Changing a nanobody against an OmpR/PhoB-type domain

The target is an OmpR/PhoB-type domain-containing protein from Bacteroidota: MNMQTEFKIGDYVFDFRKRTLTYGGETRKLTTREAELLLIFCENMGELVERSFILKKLWGYDDFFNARSMDVFITKLRKYLGQDENVQLCNVRGKGYKLVTDKSC

The starting binder is a nanobody: EVQLVESGGGLVQPGGSLRLSCAASGFEFFLYGMSWVRQAPGKGLEWIGRIGILSPIKYNPSLQSLVTISRDNSKNTLYLQMNSLRAEDTATYYCARRDNYTSALAYWGQGTTVTVSS

A model of the two together, with the target as the first chain:
């Protein structure tokens, strides 16, 4: 019996294999980096993910230029997830980010 | 068709080390998070930790100094390294696959038994 390979993010459905994010029947195709970043947050829903971990994992090393590049992707994900008011990608000051589905930022 | 088969259990002396394996088949292993859970005789389930697709490995804080989880996607195998074993680590050790949608542990192996005894 196959289990569903999709992730639930509030009312969104994220399919990492297809790199798609669906809300209300509308589907957005994600870039590889957008999907990888969102996956890390989905696997740690409600928990802190440190900036340095993400940078080392997806960019190879933690430096100023990679950090700025990551910030662009964080901004994009916040925009993409904006249709569900309960879904928030929070800053955890000085440490990293946390994805929640209950407005608990 | 989803199958998880743990191995590597047995008798080990206190202070010893042991590596358990979990062979996975019937699904695309690299697309799923995996967990280790144990059950001591007469006790409830105790979560050991999890390893994701890309995310940080997370451990039960009470066991973090004793265990290391790893995976080899090319071999469809999950590993649990245990060190400095004590009598209270005697248990059946299970691997389980996480349901990506619900986050529940939906599929379990049959377990492998570790006995820590002089």
């Amino acid at each position: 019996m196959n289990m569903q390979t999709e992730f639930k993010i509030g009312d969104y459905v994220f399919d990492f294999r297809k790199r798609t994010l669906t809300y209300g029947g509308e589907t957005r195709k994600l870039t590889t980096r957008e999907a990888e970043l969102l996956l890390i947050f989905c696997e740690n829903m409600g928990e802190l993910v440190e900036r340095s971990f993400i940078l080392k994992k997806l960019w190879g090393y933690d430096d100023f230029f990679n950090a700025r590049s990551m910030d662009v992707f964080i901004t994009k994900l916040r925009k993409y997830l904006g249709q569900d008011e309960n879904v928030q990608l929070c800053n955890v000051r000085g440490k990293g980010y946390k994805l929640v589905t209950d407005k608990s930022c | 068709e989803v199958q998880l088969v743990e191995s590597g259990g047995g008798l080990v002396q206190p202070g010893g080390s042991l590596r358990l394996s979990c062979a996975a088949s019937g699904f695309e292993f690299f697309l799923y998070g995996m967990s280790w859970v144990r059950q001591a005789p007469g006790k409830g389930l105790e979560w050991i930790g999890r390893i994701g697709i890309l995310s940080p490995i997370k451990y039960n804080p009470s066991l973090q100094s004793l265990v290391t989880i790893s995976r080899d996607n090319s071999k469809n195998t999950l590993y649990l390294q245990m060190n400095s074993l004590r009598a209270e680590d005697t248990a059946t050790y299970y691997c389980a696959r996480r349901d990506n949608y619900t986050s529940a542990l939906a599929y379990w192996g049959q377990g492998t038994t570790v006995t820590v005894s002089s």

The site has two parts. On the target's helices, Leu39, Ile40 and Phe53 offer the binder's CDR2 loop a hydrophobic surface beside polar Glu43 and Asn44. Nearby, CDR3 meets the target strand from Glu6 to Lys8, while CDR1 reaches target Phe16 and Arg17. All structures and binding effects described here are computed, not measured in a laboratory.

Each mutant is built on and compared with the template, the best design so far. Changes always refer to the binder, and numbering runs sequentially along each chain.

Engagement of the target by Tyr32His + Ile53Phe + Asp99Ser + Tyr101Val is predicted to wane sharply. In the template, Ile53 rests against target Leu39 and Glu43, and Tyr101 against target Glu6 and Lys8. The mutant cannot be placed reliably, so no single change can be blamed.

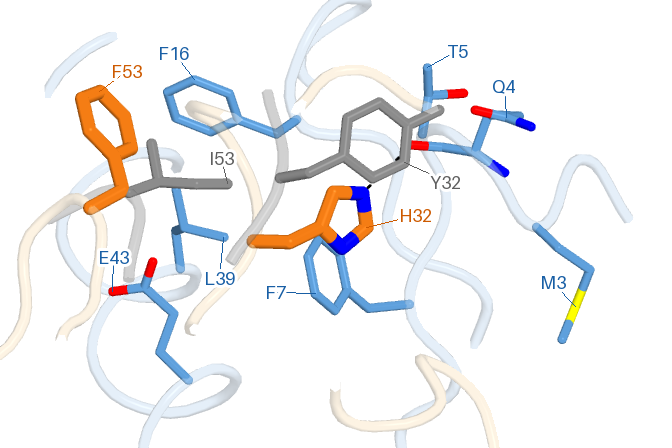
Ile53Phe and Tyr32His near target Gln4, Leu39 and Glu43, with old side chains gray, new ones orange and target residues blue. The close-ups each come from a single predicted structure, whose polar contacts are dashed; only those that persist from model to model count as bonds in the text.

With Gly52His + Ile53Glu + Asn100Ser + Ala106Ser, modelled binding drops steeply. No dependable bound structure emerges. Glutamate may be unwelcome between the target's oily Leu39 and acidic Glu43, and serine may lose the contact that binder Asn100 makes with target Phe7.

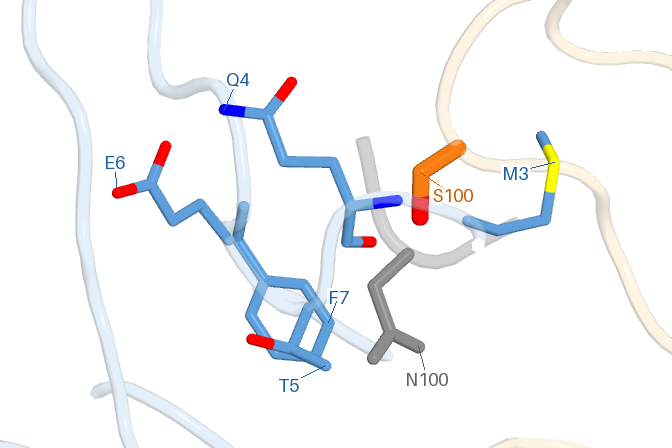
Asn100Ser, overlaid on the template's pose, near target Glu6 and Phe7.

Relative to the template, Leu54Gln + Ser55Val + Tyr101His + Tyr107Leu is predicted to strongly disfavor complex formation. The new geometry is uncertain. However, glutamine puts a polar group where leucine covers target Leu39 and Ile40, and valine lacks serine's hydroxyl for bonding to target Glu43 and Asn44.

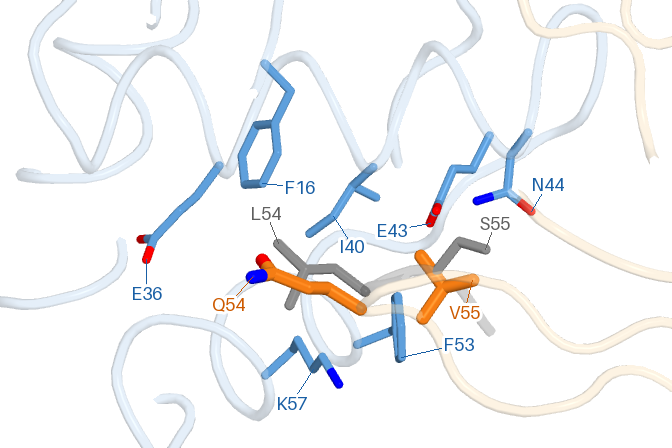
Leu54Gln and Ser55Val near target Ile40, Glu43 and Asn44.

Following Glu28Ile + Ile53Phe + Asp99Ser + Asn100Leu, the binder is expected to bind far less tightly. Isoleucine cannot keep binder Glu28's salt bridge to target Arg17, but without a trustworthy structure the cause stays open.

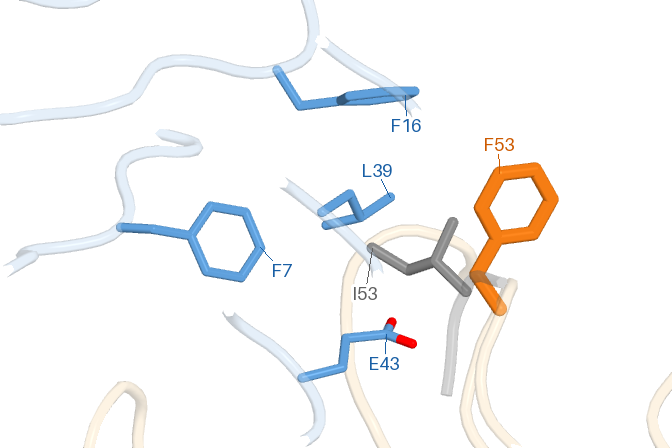
Ile53Phe near target Phe16, Leu39 and Glu43.

The computed effect of Glu28Thr + Tyr32His + Ile53Leu on binding is very detrimental. Binder Leu53 adds contact with target Phe16, and binder His32 meets target Gln4. The salt bridge to target Arg17 disappears, which may outweigh those gains in this setting.

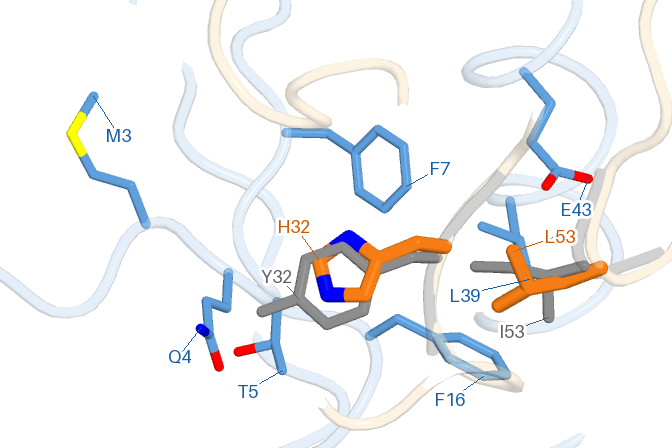
Ile53Leu and Tyr32His near target Gln4, Phe16 and Leu39.

As far as predicted binding goes, Leu31Ile + Ser55Leu + Pro56Gly + Arg98Ile is highly detrimental. Binder positions 54, 55 and 98 lose their hydrogen bonds to target Glu43, and glycine only grazes target Phe53, where proline fits snugly. New contacts elsewhere apparently cannot replace this network.

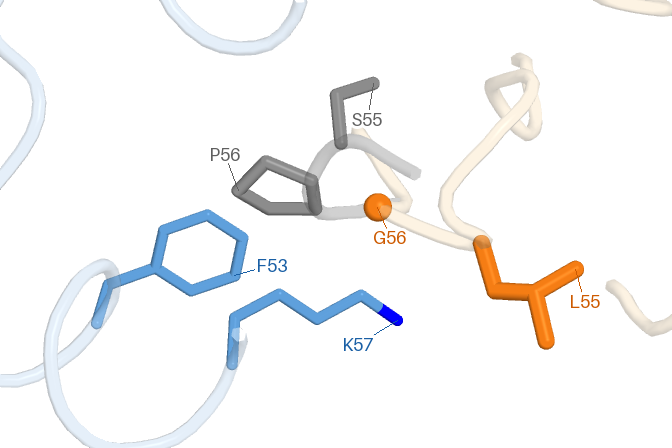
Ser55Leu and Pro56Gly near target Phe53 and Lys57, with the template overlaid on the new pose.

Modelled engagement by the Ile53Leu + Tyr101Ile mutant weakens greatly. These changes alter the packing on both target Leu39 and the target strand. With no credible bound arrangement, the contacts offer no explanation.

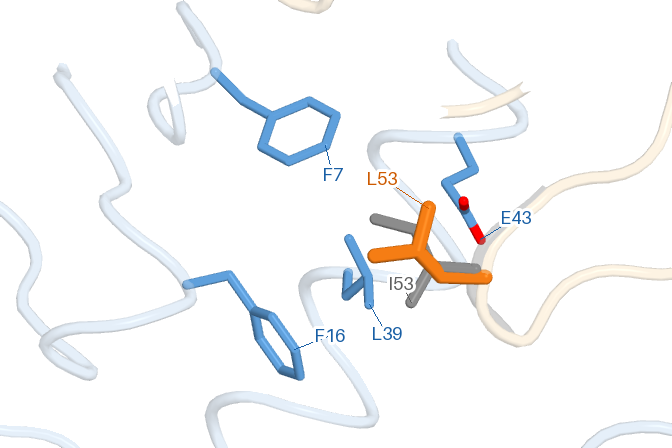
Ile53Leu near target Phe7, Phe16 and Leu39.

With Gly52Asp + Pro56Trp + Arg97Met, computed binding drops. The tryptophan spreads across target Ile40, Val49, Phe53 and Lys57, but the aspartate brings its negative charge close to target Glu43. Repulsion plausibly offsets the extra packing, and binder Leu54 also loses its backbone bond to that glutamate.

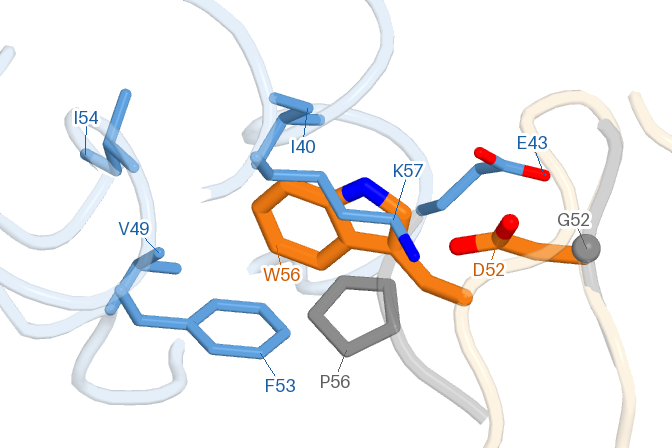
Pro56Trp and Gly52Asp near target Glu43, Phe53 and Lys57, with the template overlaid on the new pose.

Compared with the template, Gly52Ala + Ser55Thr + Ala106Val is predicted to make complex formation much less favorable. Threonine keeps serine's hydrogen bonds and adds contact with target Ile40 and Phe53. Binder Arg50 trades its salt bridge with target Glu47 for a bond to the target backbone. These modest shifts do not explain so large a loss.

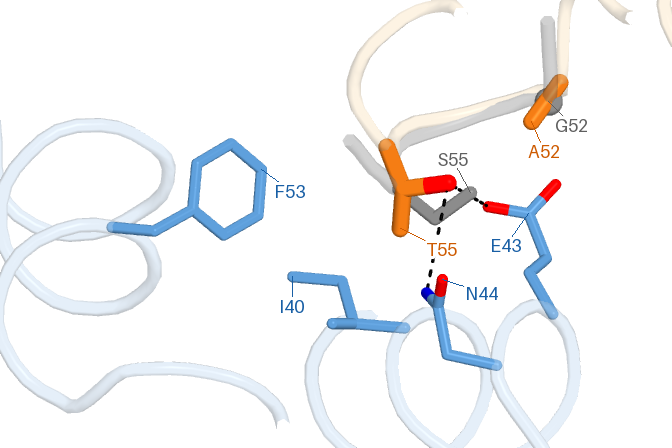
Ser55Thr and Gly52Ala near target Ile40, Glu43 and Asn44.

After Ser55Arg + Pro56Ala + Asn100Asp + Tyr101Ile, much looser binding is expected. The mutant's placement is unresolved. Arginine may be too long for serine's niche, and aspartate brings negative charge toward the strand carrying target Glu6.

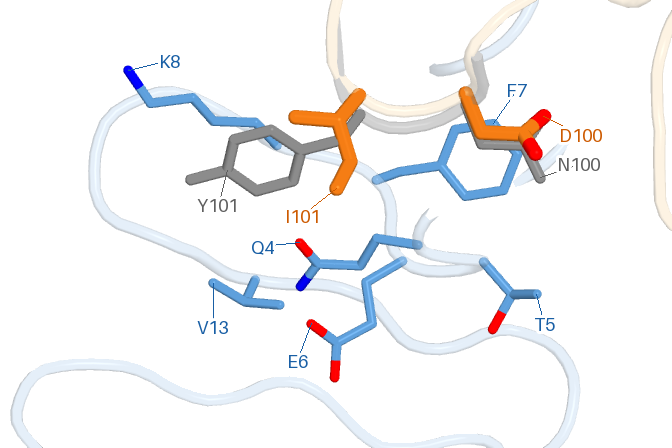
Tyr101Ile and Asn100Asp, overlaid on the template's pose, near target Glu6, Phe7 and Lys8.

The predicted effect of Gly52Ala + Ile57Thr + Ser103Tyr on binding is favorable. Where serine makes no lasting contact, tyrosine lies against target Phe7, Lys8 and Met45 and hydrogen-bonds to the Lys8 backbone. It is the likeliest contributor, though never tested alone, since the alanine only brushes the target and the threonine stays clear. Binder Arg50 again loses its salt bridge, so that pairing looks dispensable. This mutant becomes the template.

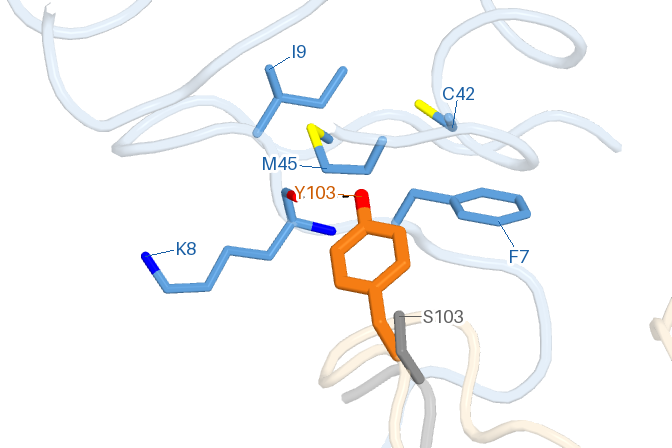
Ser103Tyr near target Phe7, Lys8 and Met45.

For modelled binding, Arg50Gln + Ala52Ser + Ile53Glu + Tyr103Trp is severely detrimental. No reliable complex is found. Glutamate at binder position 53 is again a suspect, but replacing binder Arg50 and Tyr103 also puts their bonds to the target backbone at risk.

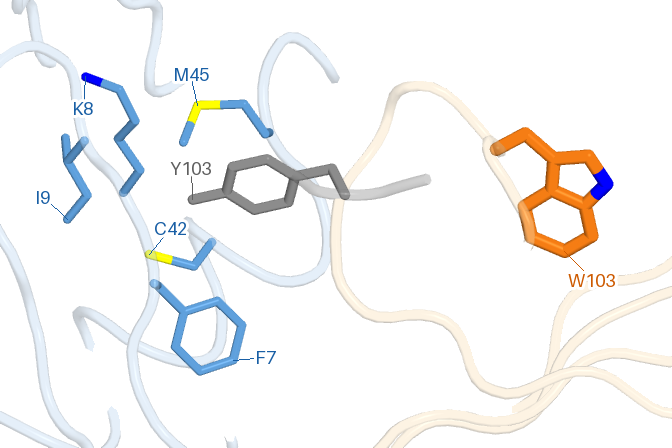
Tyr103Trp, overlaid on the template's pose, near target Lys8, Cys42 and Met45.

Engagement by Asn100Leu + Tyr103Arg is predicted to wane. Leucine still touches target Phe7 but forfeits asparagine's bond to the target Gln4 backbone. Arginine retains the bond to target Lys8 and contact with Met45, yet no longer packs against Phe7 or Lys8, suggesting that a ring fits this surface better.

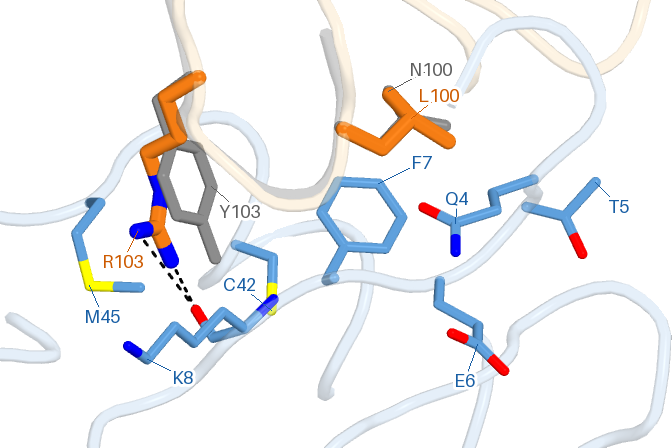
Tyr103Arg and Asn100Leu near target Phe7, Lys8 and Met45.

With Glu28Val + Ile53Phe, modelled binding rises. Phenylalanine spans target Phe16 and Leu39 while keeping the backbone bond to Glu43. Valine gives up the salt bridge to target Arg17 and settles against Gln4, and binder Gly26 and Asn100 gain backbone bonds to the target. Both changes enter the template. Ile53Phe also appears in earlier, poorly rated mutants, so its companions evidently matter.

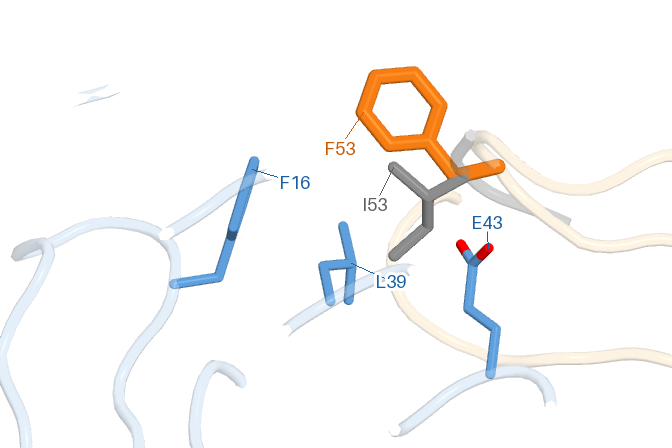
Ile53Phe near target Phe16, Leu39 and Glu43.

Relative to this template, Tyr32Gln + Gly33Val + Phe53Leu + Tyr101Val is predicted to favor complex formation. Binder Val33 gains contact with target Glu43, and glutamine preserves tyrosine's bond to the target Gln4 backbone. Binder Leu53 loses the ring's packing, but binder Leu31 now reaches target Phe7 and Leu39. Binder Val101 keeps contact with target Lys8 and releases Glu6, whose backbone now bonds to binder Asn100. The benefit may come from this joint repacking, and all four changes are carried forward.

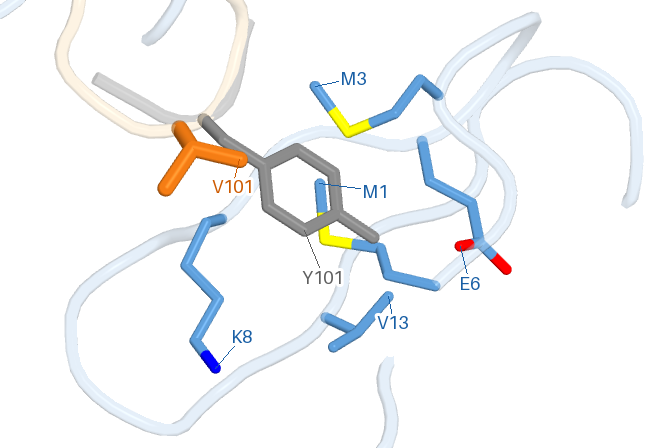
Tyr101Val near target Glu6, Lys8 and Val13.

Following Phe30Asp + Tyr103Val, the binder is expected to bind less tightly. Aspartate replaces packing on target Arg17 with a salt bridge. Valine reaches only target Met45, losing tyrosine's hydrogen bond and its contacts with Lys8 and Cys42, which probably costs more than the charge pair returns.

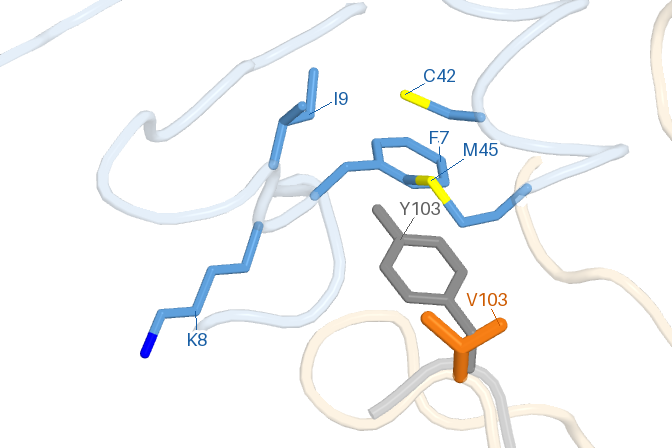
Tyr103Val near target Lys8, Cys42 and Met45.

The best design carries Glu28Val + Tyr32Gln + Gly33Val + Gly52Ala + Ile53Leu + Ile57Thr + Tyr101Val + Ser103Tyr and is predicted to bind far better than the start: EVQLVESGGGLVQPGGSLRLSCAASGFVFFLQVMSWVRQAPGKGLEWIGRIALLSPTKYNPSLQSLVTISRDNSKNTLYLQMNSLRAEDTATYYCARRDNVTYALAYWGQGTTVTVSS

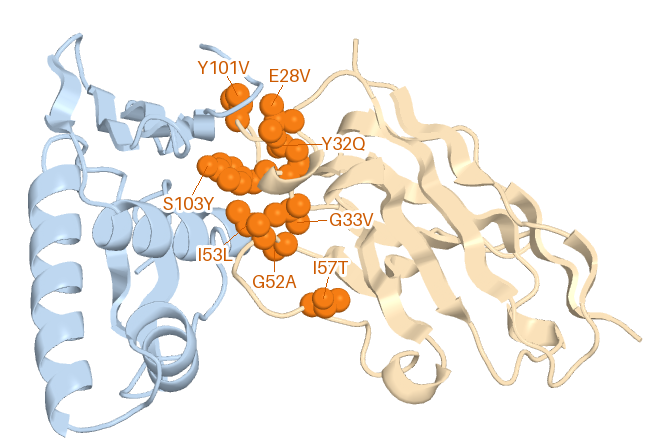
The final complex, with the target pale blue, the binder pale orange and changed side chains as orange spheres.

The predictions favor a binder that surrounds target Glu43 and Asn44 with hydrogen bonds, using its Arg50, Ser55, Lys58, Arg98 and the backbone of positions 53 to 55. Binder Leu31, Leu54 and Pro56 cover the neighboring hydrophobic surface, with small nonpolar residues at 33 and 52. Along the target strand, the favored binder residues are Asn100, for backbone bonding, and Tyr103, which pairs a flat ring with a hydrogen bond. Binder position 53 suits a hydrophobic residue whose best shape seems to depend on its neighbors.

The predictions disfavor binders with acidic residues at 52 or 53, anything larger than serine at 55, or replacements for Asn100 and Tyr103, while a salt bridge to target Arg17 appears optional. Because every mutant combines changes, each of these preferences remains an inference.